The surface this nanobody covers combines two helical stretches with neighboring loops, and it carries several acidic side chains and a pair of cysteines. It belongs to the target, a copper chaperone/mercuric ion binding protein from Actinomycetota.

Target sequence: MTTTTCSVPEVSCETCKNAIEGAVGQVAGVAAVEVDVPAKTVTVRHDDRVGPDQLVEVIEDQGYDVAGHR

Starting nanobody: EVQLVESGGGLVQPGGSLRLSCAASGFTSSLRLMSWVRQAPGKGLEWVATIPVRRGTTDYVDSVKGRFTISRDNAKKSLYLQMNSLRAEDTAVYYCAKAMRGIGELYFAYRGQGTLVTVSS

Here is the predicted structure of the unmutated complex.
């Protein structure tokens, strides 16, 4: 299991958090996803099927810019 | 900084057409989720149309379906709204906006100053 944390400065509300968590959580290989609204982060636990670029695209498809990941 | 500038508004008779443009500047290699919204005099903001960044289909408020078409040109960082068969109730200031999805709703992070569309005899 690998953890990827994306910086998403535009996340500001619970419905934003829920939309992102719902979309990311449907990706095959994702075990857990958590949006931290105060920190402006999306943290994802996943296996080797999931790449960071795929997570970025899923978040961007919801309309949110991703400033980076680690 | 994101800047959005709308243009193409004007006075048009009922049944006429206008094409609105929105130029984006100040960031990113591509537009994200984009919308047109409008505000009639003395009314609240009404969502009109949304175009996805890469996957999905365009979506419209029921009152404009079949008459309005949203489009984008990612190379020019531009968003368009083709408005046909205009009606008096379409009179409003039209804004382009960067949208973000929430559960069952959209949020608008940025919008321009707007362009006025007046549909009158």
């Amino acid at each position: 299991m690998t953890t990827t944390t994306c910086s998403v400065p535009e996340v500001s509300c619970e419905t934003c958090k829920n939309a992102i968590e719902g979309a990311v959580g449907q990706v095959a290989g994702v075990a857990a996803v958590e949006v931290d609204v105060p920190a402006k982060t999306v943290t994802v636990r996943h296996d080797d099927r999931v790449g960071p670029d795929q997570l970025v695209e899923v978040i961007e498809d919801q309309g949110y810019d991703v400033a980076g990941h680690r | 900084e994101v800047q959005l500038v709308e243009s193409g508004g004007g006075l048009v008779q009922p049944g006429g057409s206008l094409r609105l443009s929105c130029a984006a500047s100040g960031f990113t290699s591509s537009l994200r989720l984009m919308s047109w919204v409008r505000q009639a005099p003395g009314k609240g903001l009404e969502w009109v149309a949304t175009i996805p960044v890469r996957r999905g289909t365009t979506d419209y408020v029921d009152s404009v379906k079949g008459r309005f078409t949203i489009s984008r040109d990612n190379a020019k960082k531009s968003l368009y709204l083709q408005m046909n068969s205009l009606r008096a109730e379409d009179t409003a200031v039209y804004y382009c906006a960067k949208a973000m999805r929430g559960i069952g709703e959209l949020y608008f992070a940025y919008r321009g100053q707007g362009t006025l569309v007046t549909v009158s005899s």

All structures and outcomes here come from computed models of the complex, not from measurements. Residues are numbered sequentially along each chain, without an antibody numbering scheme. Each candidate mutates the running best, initially the starting nanobody, in its binding loops (CDR1, CDR2 and CDR3).

## Candidate 1

Q: In CDR2, Arg55 forms salt bridges with target Glu57 and Asp61. In CDR3, Gly102 grazes target Thr15, Cys16, Ala19 and Tyr64. What follows from Arg55 to Gly with Gly102 to Leu?

A: The pair is computed to be unfavorable, and no reliable binding pose emerges. Lost charge pairing or added bulk could be responsible.

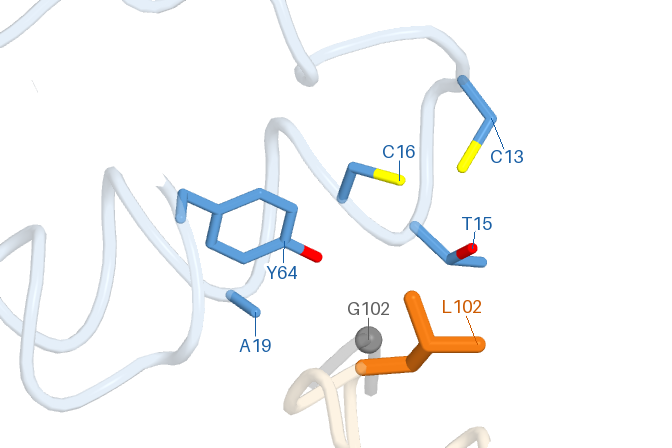
Gly102 to Leu, with the old residue gray, the new one orange, and target Cys13, Thr15, Cys16, Ala19 and Tyr64 blue. Throughout, dashed lines are the polar contacts of just the one model drawn; the description keeps to bonds found in a majority of the models.

## Candidate 2

Q: CDR1's Arg32 rests against target Glu60 and forms salt bridges with it and Asp65. How does Arg32 to His fare alongside Gly102 to Arg, at the position grazing target Thr15 and Cys16?

A: The computed effect is about neutral, so neither is kept. His32 hydrogen-bonds to target Asp65, Arg102 lies against Cys13, Thr15 and Cys16, and binder Ser29 gains a hydrogen bond to Glu60. Losses may offset these gains: binder Arg55 gives up its bridge to Glu57, and binder Ile103 and Glu105 their hydrogen bonds to Thr15.

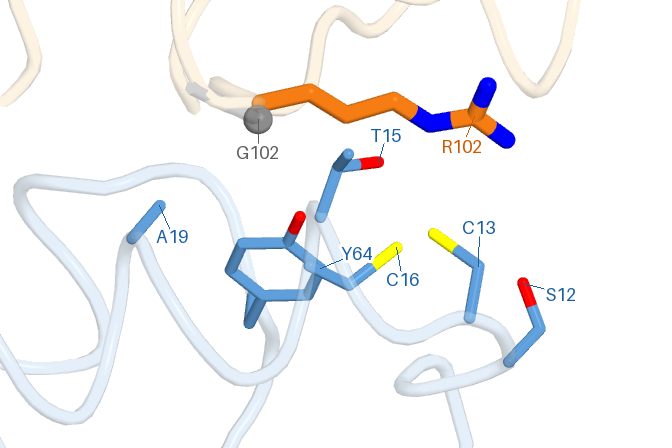
Gly102 to Arg beside target Cys13, Thr15 and Cys16.

## Candidate 3

Q: What does Arg32 to His do alone, replacing the side chain that bridges target Glu60 and Asp65?

A: It is computed to make little difference and is not kept. His32's hydrogen bond to Asp65 may compensate for the salt bridges, although binder Glu105 loses its bond to target Thr15. By comparison, Arg102 seems to add little in candidate 2.

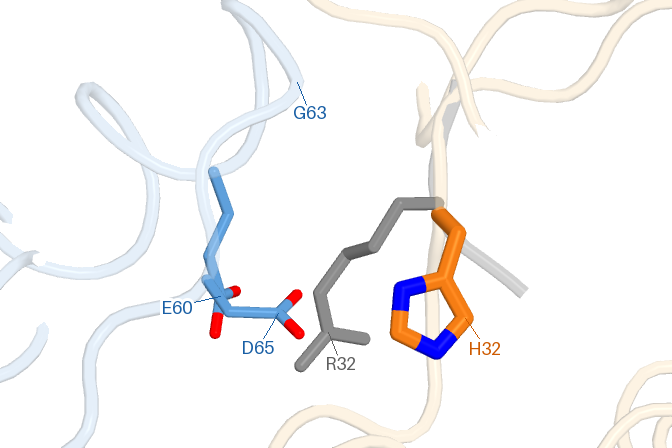
Arg32 to His beside target Glu60, Gly63 and Asp65.

## Candidate 4

Q: Arg32 pairs with target Glu60 and Asp65, while CDR2's Val53 rests on target Asp61. What comes of Arg32 to Asn with Val53 to Lys?

A: This combination is computed to be favorable and becomes the running best. Asn32 still touches Glu60, Lys53 has no stable partner, and binder Ser29 and Ser30 gain hydrogen bonds to Asp65. A shorter residue 32 may let CDR1 settle closer, or lysine may suit the acidic surroundings.

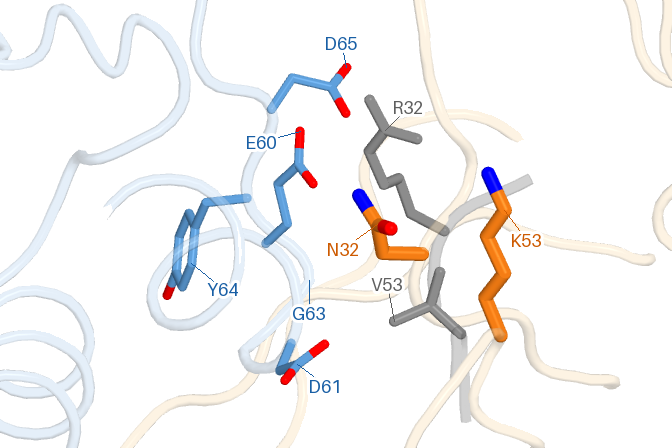
Arg32 to Asn and Val53 to Lys near target Glu60, Asp61 and Asp65.

## Candidate 5

Q: In CDR3, Met100 contacts target Glu10, Gly63 and Tyr64. Ile103 lies against target Asn18 and Ala19 and shares a backbone hydrogen bond with Thr15. How do Met100 to Tyr and Ile103 to Gly fare?

A: Together they are computed to be unfavorable. Tyr100 keeps methionine's partners and hydrogen-bonds to Glu10, but Gly103 hardly reaches the target, and binder Tyr107 loses contacts with Cys13 and Thr15. A looser hold on that helix may contribute, as may the ring at position 100.

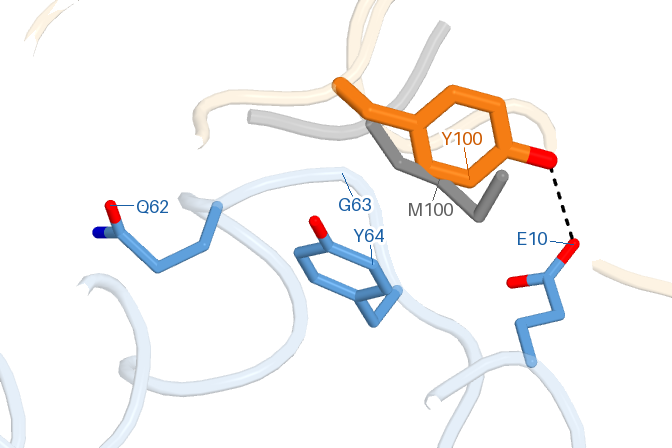
Met100 to Tyr beside target Glu10, Gly63 and Tyr64.

## Candidate 6

Q: Arg55 bridges target Glu57 and Asp61, and Gly102 skims the surface around target Cys16. What happens with Arg55 to Tyr and Gly102 to Asp?

A: The result is computed to be strongly unfavorable, with no dependable pose. Removing a positive charge and adding a negative one probably suits this acidic target poorly.

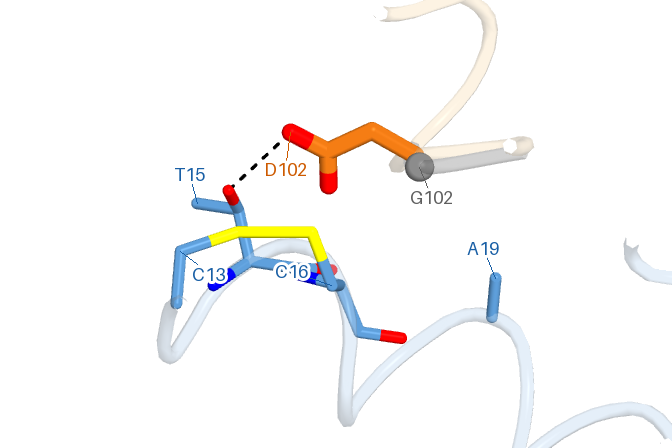
Gly102 to Asp beside target Cys13, Thr15, Cys16 and Ala19.

## Candidate 7

Q: Met100 sits against target Glu10, Gly63 and Tyr64. What is the effect of Met100 to Phe alone?

A: Phenylalanine is computed to be unfavorable. It touches the same residues, so the contacts do not explain the result. Flexible methionine may simply fit better than a rigid ring.

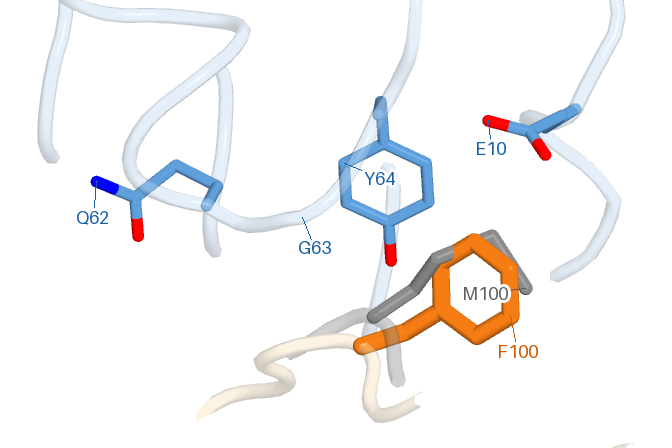
Met100 to Phe beside target Glu10, Gly63 and Tyr64.

## Candidate 8

Q: CDR1's Thr28 brushes target Asp65. CDR3's Lys98 forms salt bridges with target Glu10 and Asp65 and hydrogen-bonds to the Gly63 backbone. What about Thr28 to Arg with Lys98 to Tyr?

A: This candidate is computed to be highly unfavorable and cannot be placed reliably on the target. Losing lysine's charge pairing is a plausible cause, though Arg28 may share the blame.

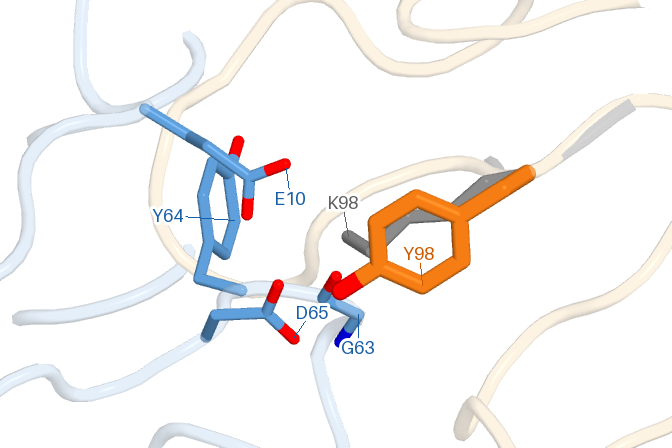
Lys98 to Tyr, overlaid on the running best's pose, near target Glu10, Gly63 and Asp65.

## Candidate 9

Q: Asn32 touches target Glu60, and Met100 touches target Glu10, Gly63 and Tyr64. How does Asn32 to Leu with Met100 to Glu compare?

A: It is computed to be markedly unfavorable, and its pose is uncertain. Glu100 may be repelled by Glu10, while leucine offers no side-chain hydrogen bond to a polar patch.

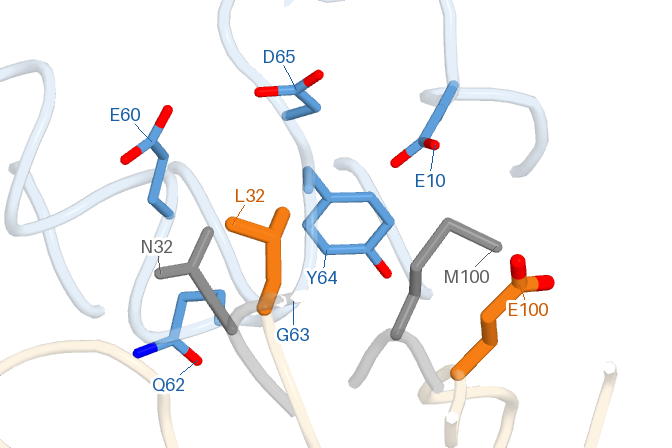
Asn32 to Leu and Met100 to Glu near target Glu10, Glu60, Tyr64 and Asp65.

## Candidate 10

Q: CDR1's Ser30 hydrogen-bonds to target Asp65, and Ile103 holds target Thr15, Asn18 and Ala19. What follows from Ser30 to Gly and Ile103 to Gly?

A: Removing both side chains is computed to be unfavorable. The glycines make only glancing contact, and binder Tyr107 no longer rests on target Cys13 and Cys16. Lost contacts and floppier loops could both contribute.

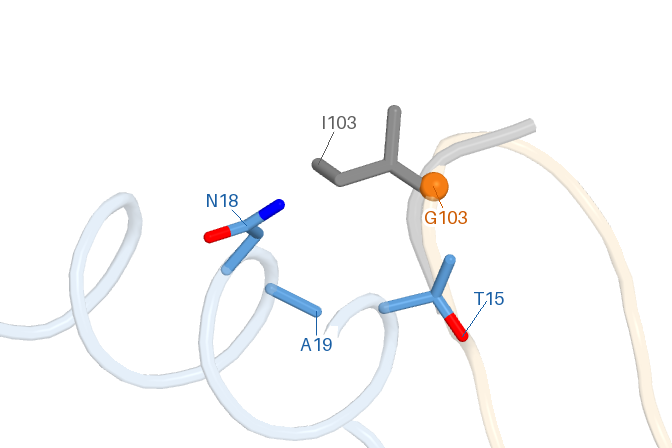
Ile103 to Gly beside target Thr15, Asn18 and Ala19.

## Candidate 11

Q: Asn32 leans on target Glu60. What does Asn32 to His do?

A: Histidine is computed to be favorable and joins Lys53 in the running best. It spreads over target Glu60, Gly63 and Asp65 and hydrogen-bonds to Asp65. This broader contact apparently outweighs the loss of the binder's Ser29 and Ser30 hydrogen bonds to Asp65 and its Arg55 bridge to Glu57.

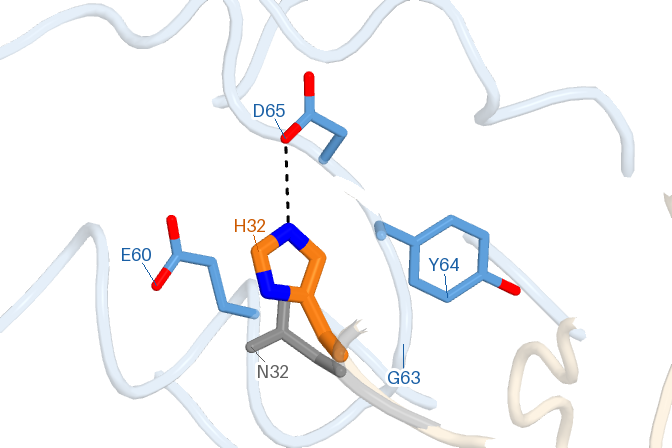
Asn32 to His beside target Glu60, Gly63 and Asp65.

## Candidate 12

Q: Gly102 only skims the target, while Ile103 rests on target Asn18 and Ala19 and bonds to the Thr15 backbone. How do Gly102 to Arg and Ile103 to Glu fare?

A: The pair is computed to be favorable, and both enter the running best. Arg102 lies along target Cys13, Thr15 and Cys16. Glu103 keeps the backbone bond, presses against Thr15 and Asn18, and hydrogen-bonds to Asn18. These gains seem to outweigh the contacts that binder Glu105 and Tyr107 lose around Thr15.

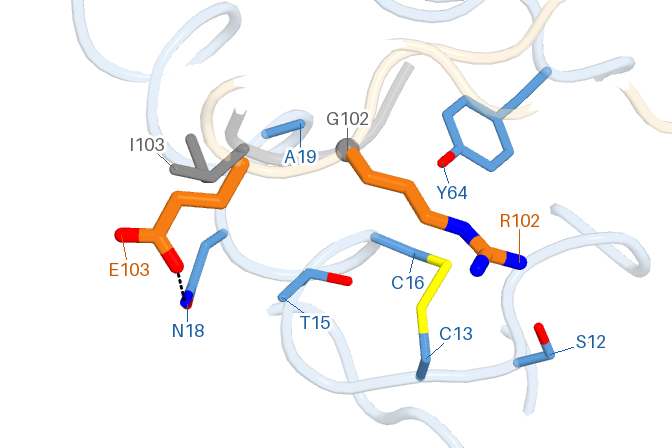
Gly102 to Arg and Ile103 to Glu near target Cys13, Thr15, Cys16 and Asn18.

## Candidate 13

Q: Glu103 engages target Thr15 and Asn18. What is the effect of Glu103 to Ser?

A: The shorter side chain is computed to be unfavorable. Ser103 retains the Thr15 contacts but loses Asn18, suggesting that reaching this residue matters.

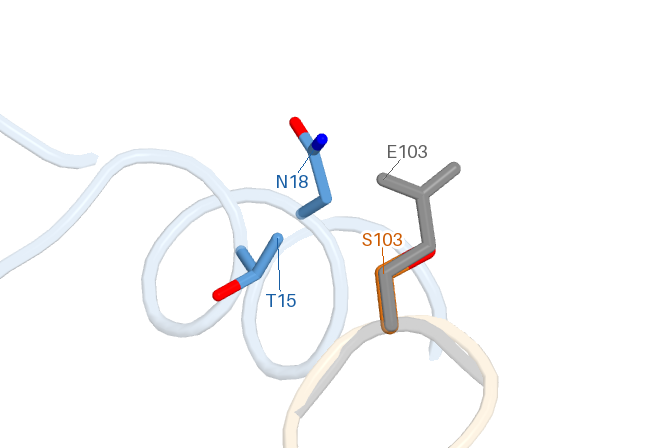
Glu103 to Ser beside target Thr15 and Asn18.

## Candidate 14

Q: CDR3's Arg101 rests on target Gln62, and its backbone hydrogen-bonds to Gln62 and Tyr64. What happens with Arg101 to Asn?

A: This mutation is computed to be strongly unfavorable. Asn101 keeps those contacts, adds a hydrogen bond to Gln62 and touches target Ala19, so the contacts leave the drop unexplained. Arginine may supply longer-range attraction to the acidic surface.

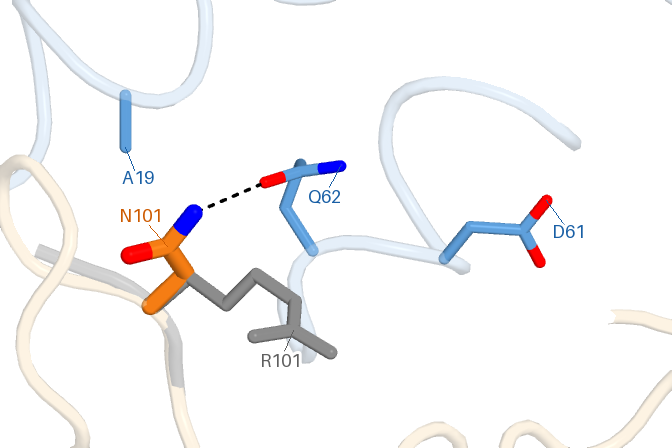
Arg101 to Asn beside target Ala19, Asp61 and Gln62.

## Candidate 15

Q: CDR3's Ala99 grazes target Gly63, and Arg102 covers target Cys13, Thr15 and Cys16. What comes of Ala99 to Leu with Arg102 to Glu?

A: The change is computed to be very unfavorable, leaving no trustworthy pose. Leucine may crowd the loop, and the reversed charge may be repelled by the target.

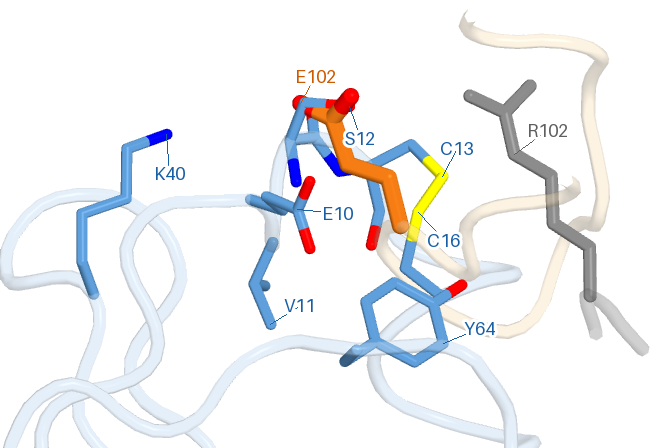
Arg102 to Glu, overlaid on the running best's pose, near target Glu10, Cys13 and Cys16.

## Candidate 16

Q: With Arg102 lying along target Cys13, Thr15 and Cys16, how does Arg102 to Leu fare alone?

A: Leucine is computed to be unfavorable. It touches Thr15 and Cys16 but misses Cys13, so arginine's reach or charge probably helps in this setting.

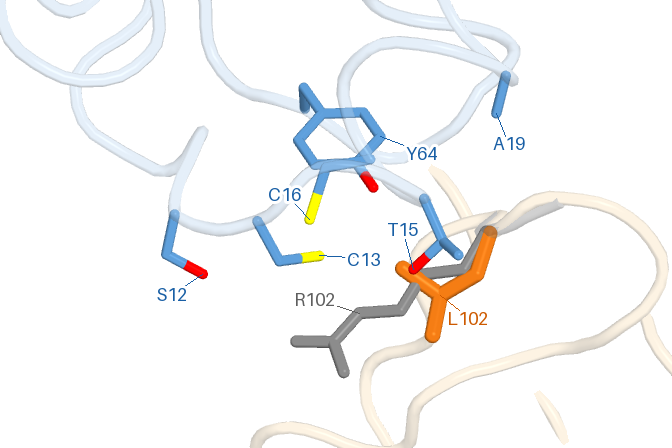
Arg102 to Leu beside target Cys13, Thr15 and Cys16.

## What the predictions favor

Candidate 12 is the overall best, computed to be far more favorable than the start, with a moderately confident interface. It carries Arg32 to His, Val53 to Lys, Gly102 to Arg and Ile103 to Glu.

Final nanobody: EVQLVESGGGLVQPGGSLRLSCAASGFTSSLHLMSWVRQAPGKGLEWVATIPKRRGTTDYVDSVKGRFTISRDNAKKSLYLQMNSLRAEDTAVYYCAKAMRREGELYFAYRGQGTLVTVSS

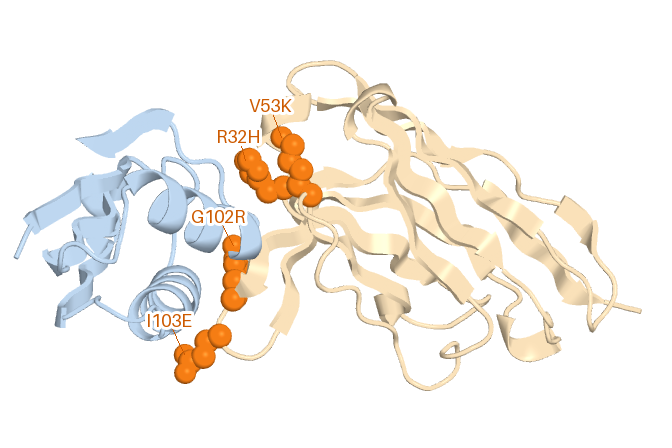
The final complex, with the target pale blue, the binder pale orange and side chains that differ from the start as orange spheres.

Against this acidic target, the predictions favor a binder with well-placed positive charges. Its Arg54 pairs with target Glu60 and Asp61, its Lys98 with Glu10, and its Arg101, much preferred to asparagine, rests on Gln62. Yet a salt bridge is not needed everywhere: at binder position 32, histidine bonded to Asp65 roughly matches arginine and surpasses asparagine.

Binder Leu33 and Met100 cover target Gly63, with flexible methionine preferred to phenylalanine at 100. Near the cysteines, the models favor long polar side chains together, with binder Arg102 reaching Cys13 and binder Glu103 reaching Asn18.

The predictions argue against shortening binder residue 103 or putting leucine at 102. They also caution against acidic residues at 100 or 102 and against replacing Lys98 or Arg55, although that evidence comes only from paired mutations.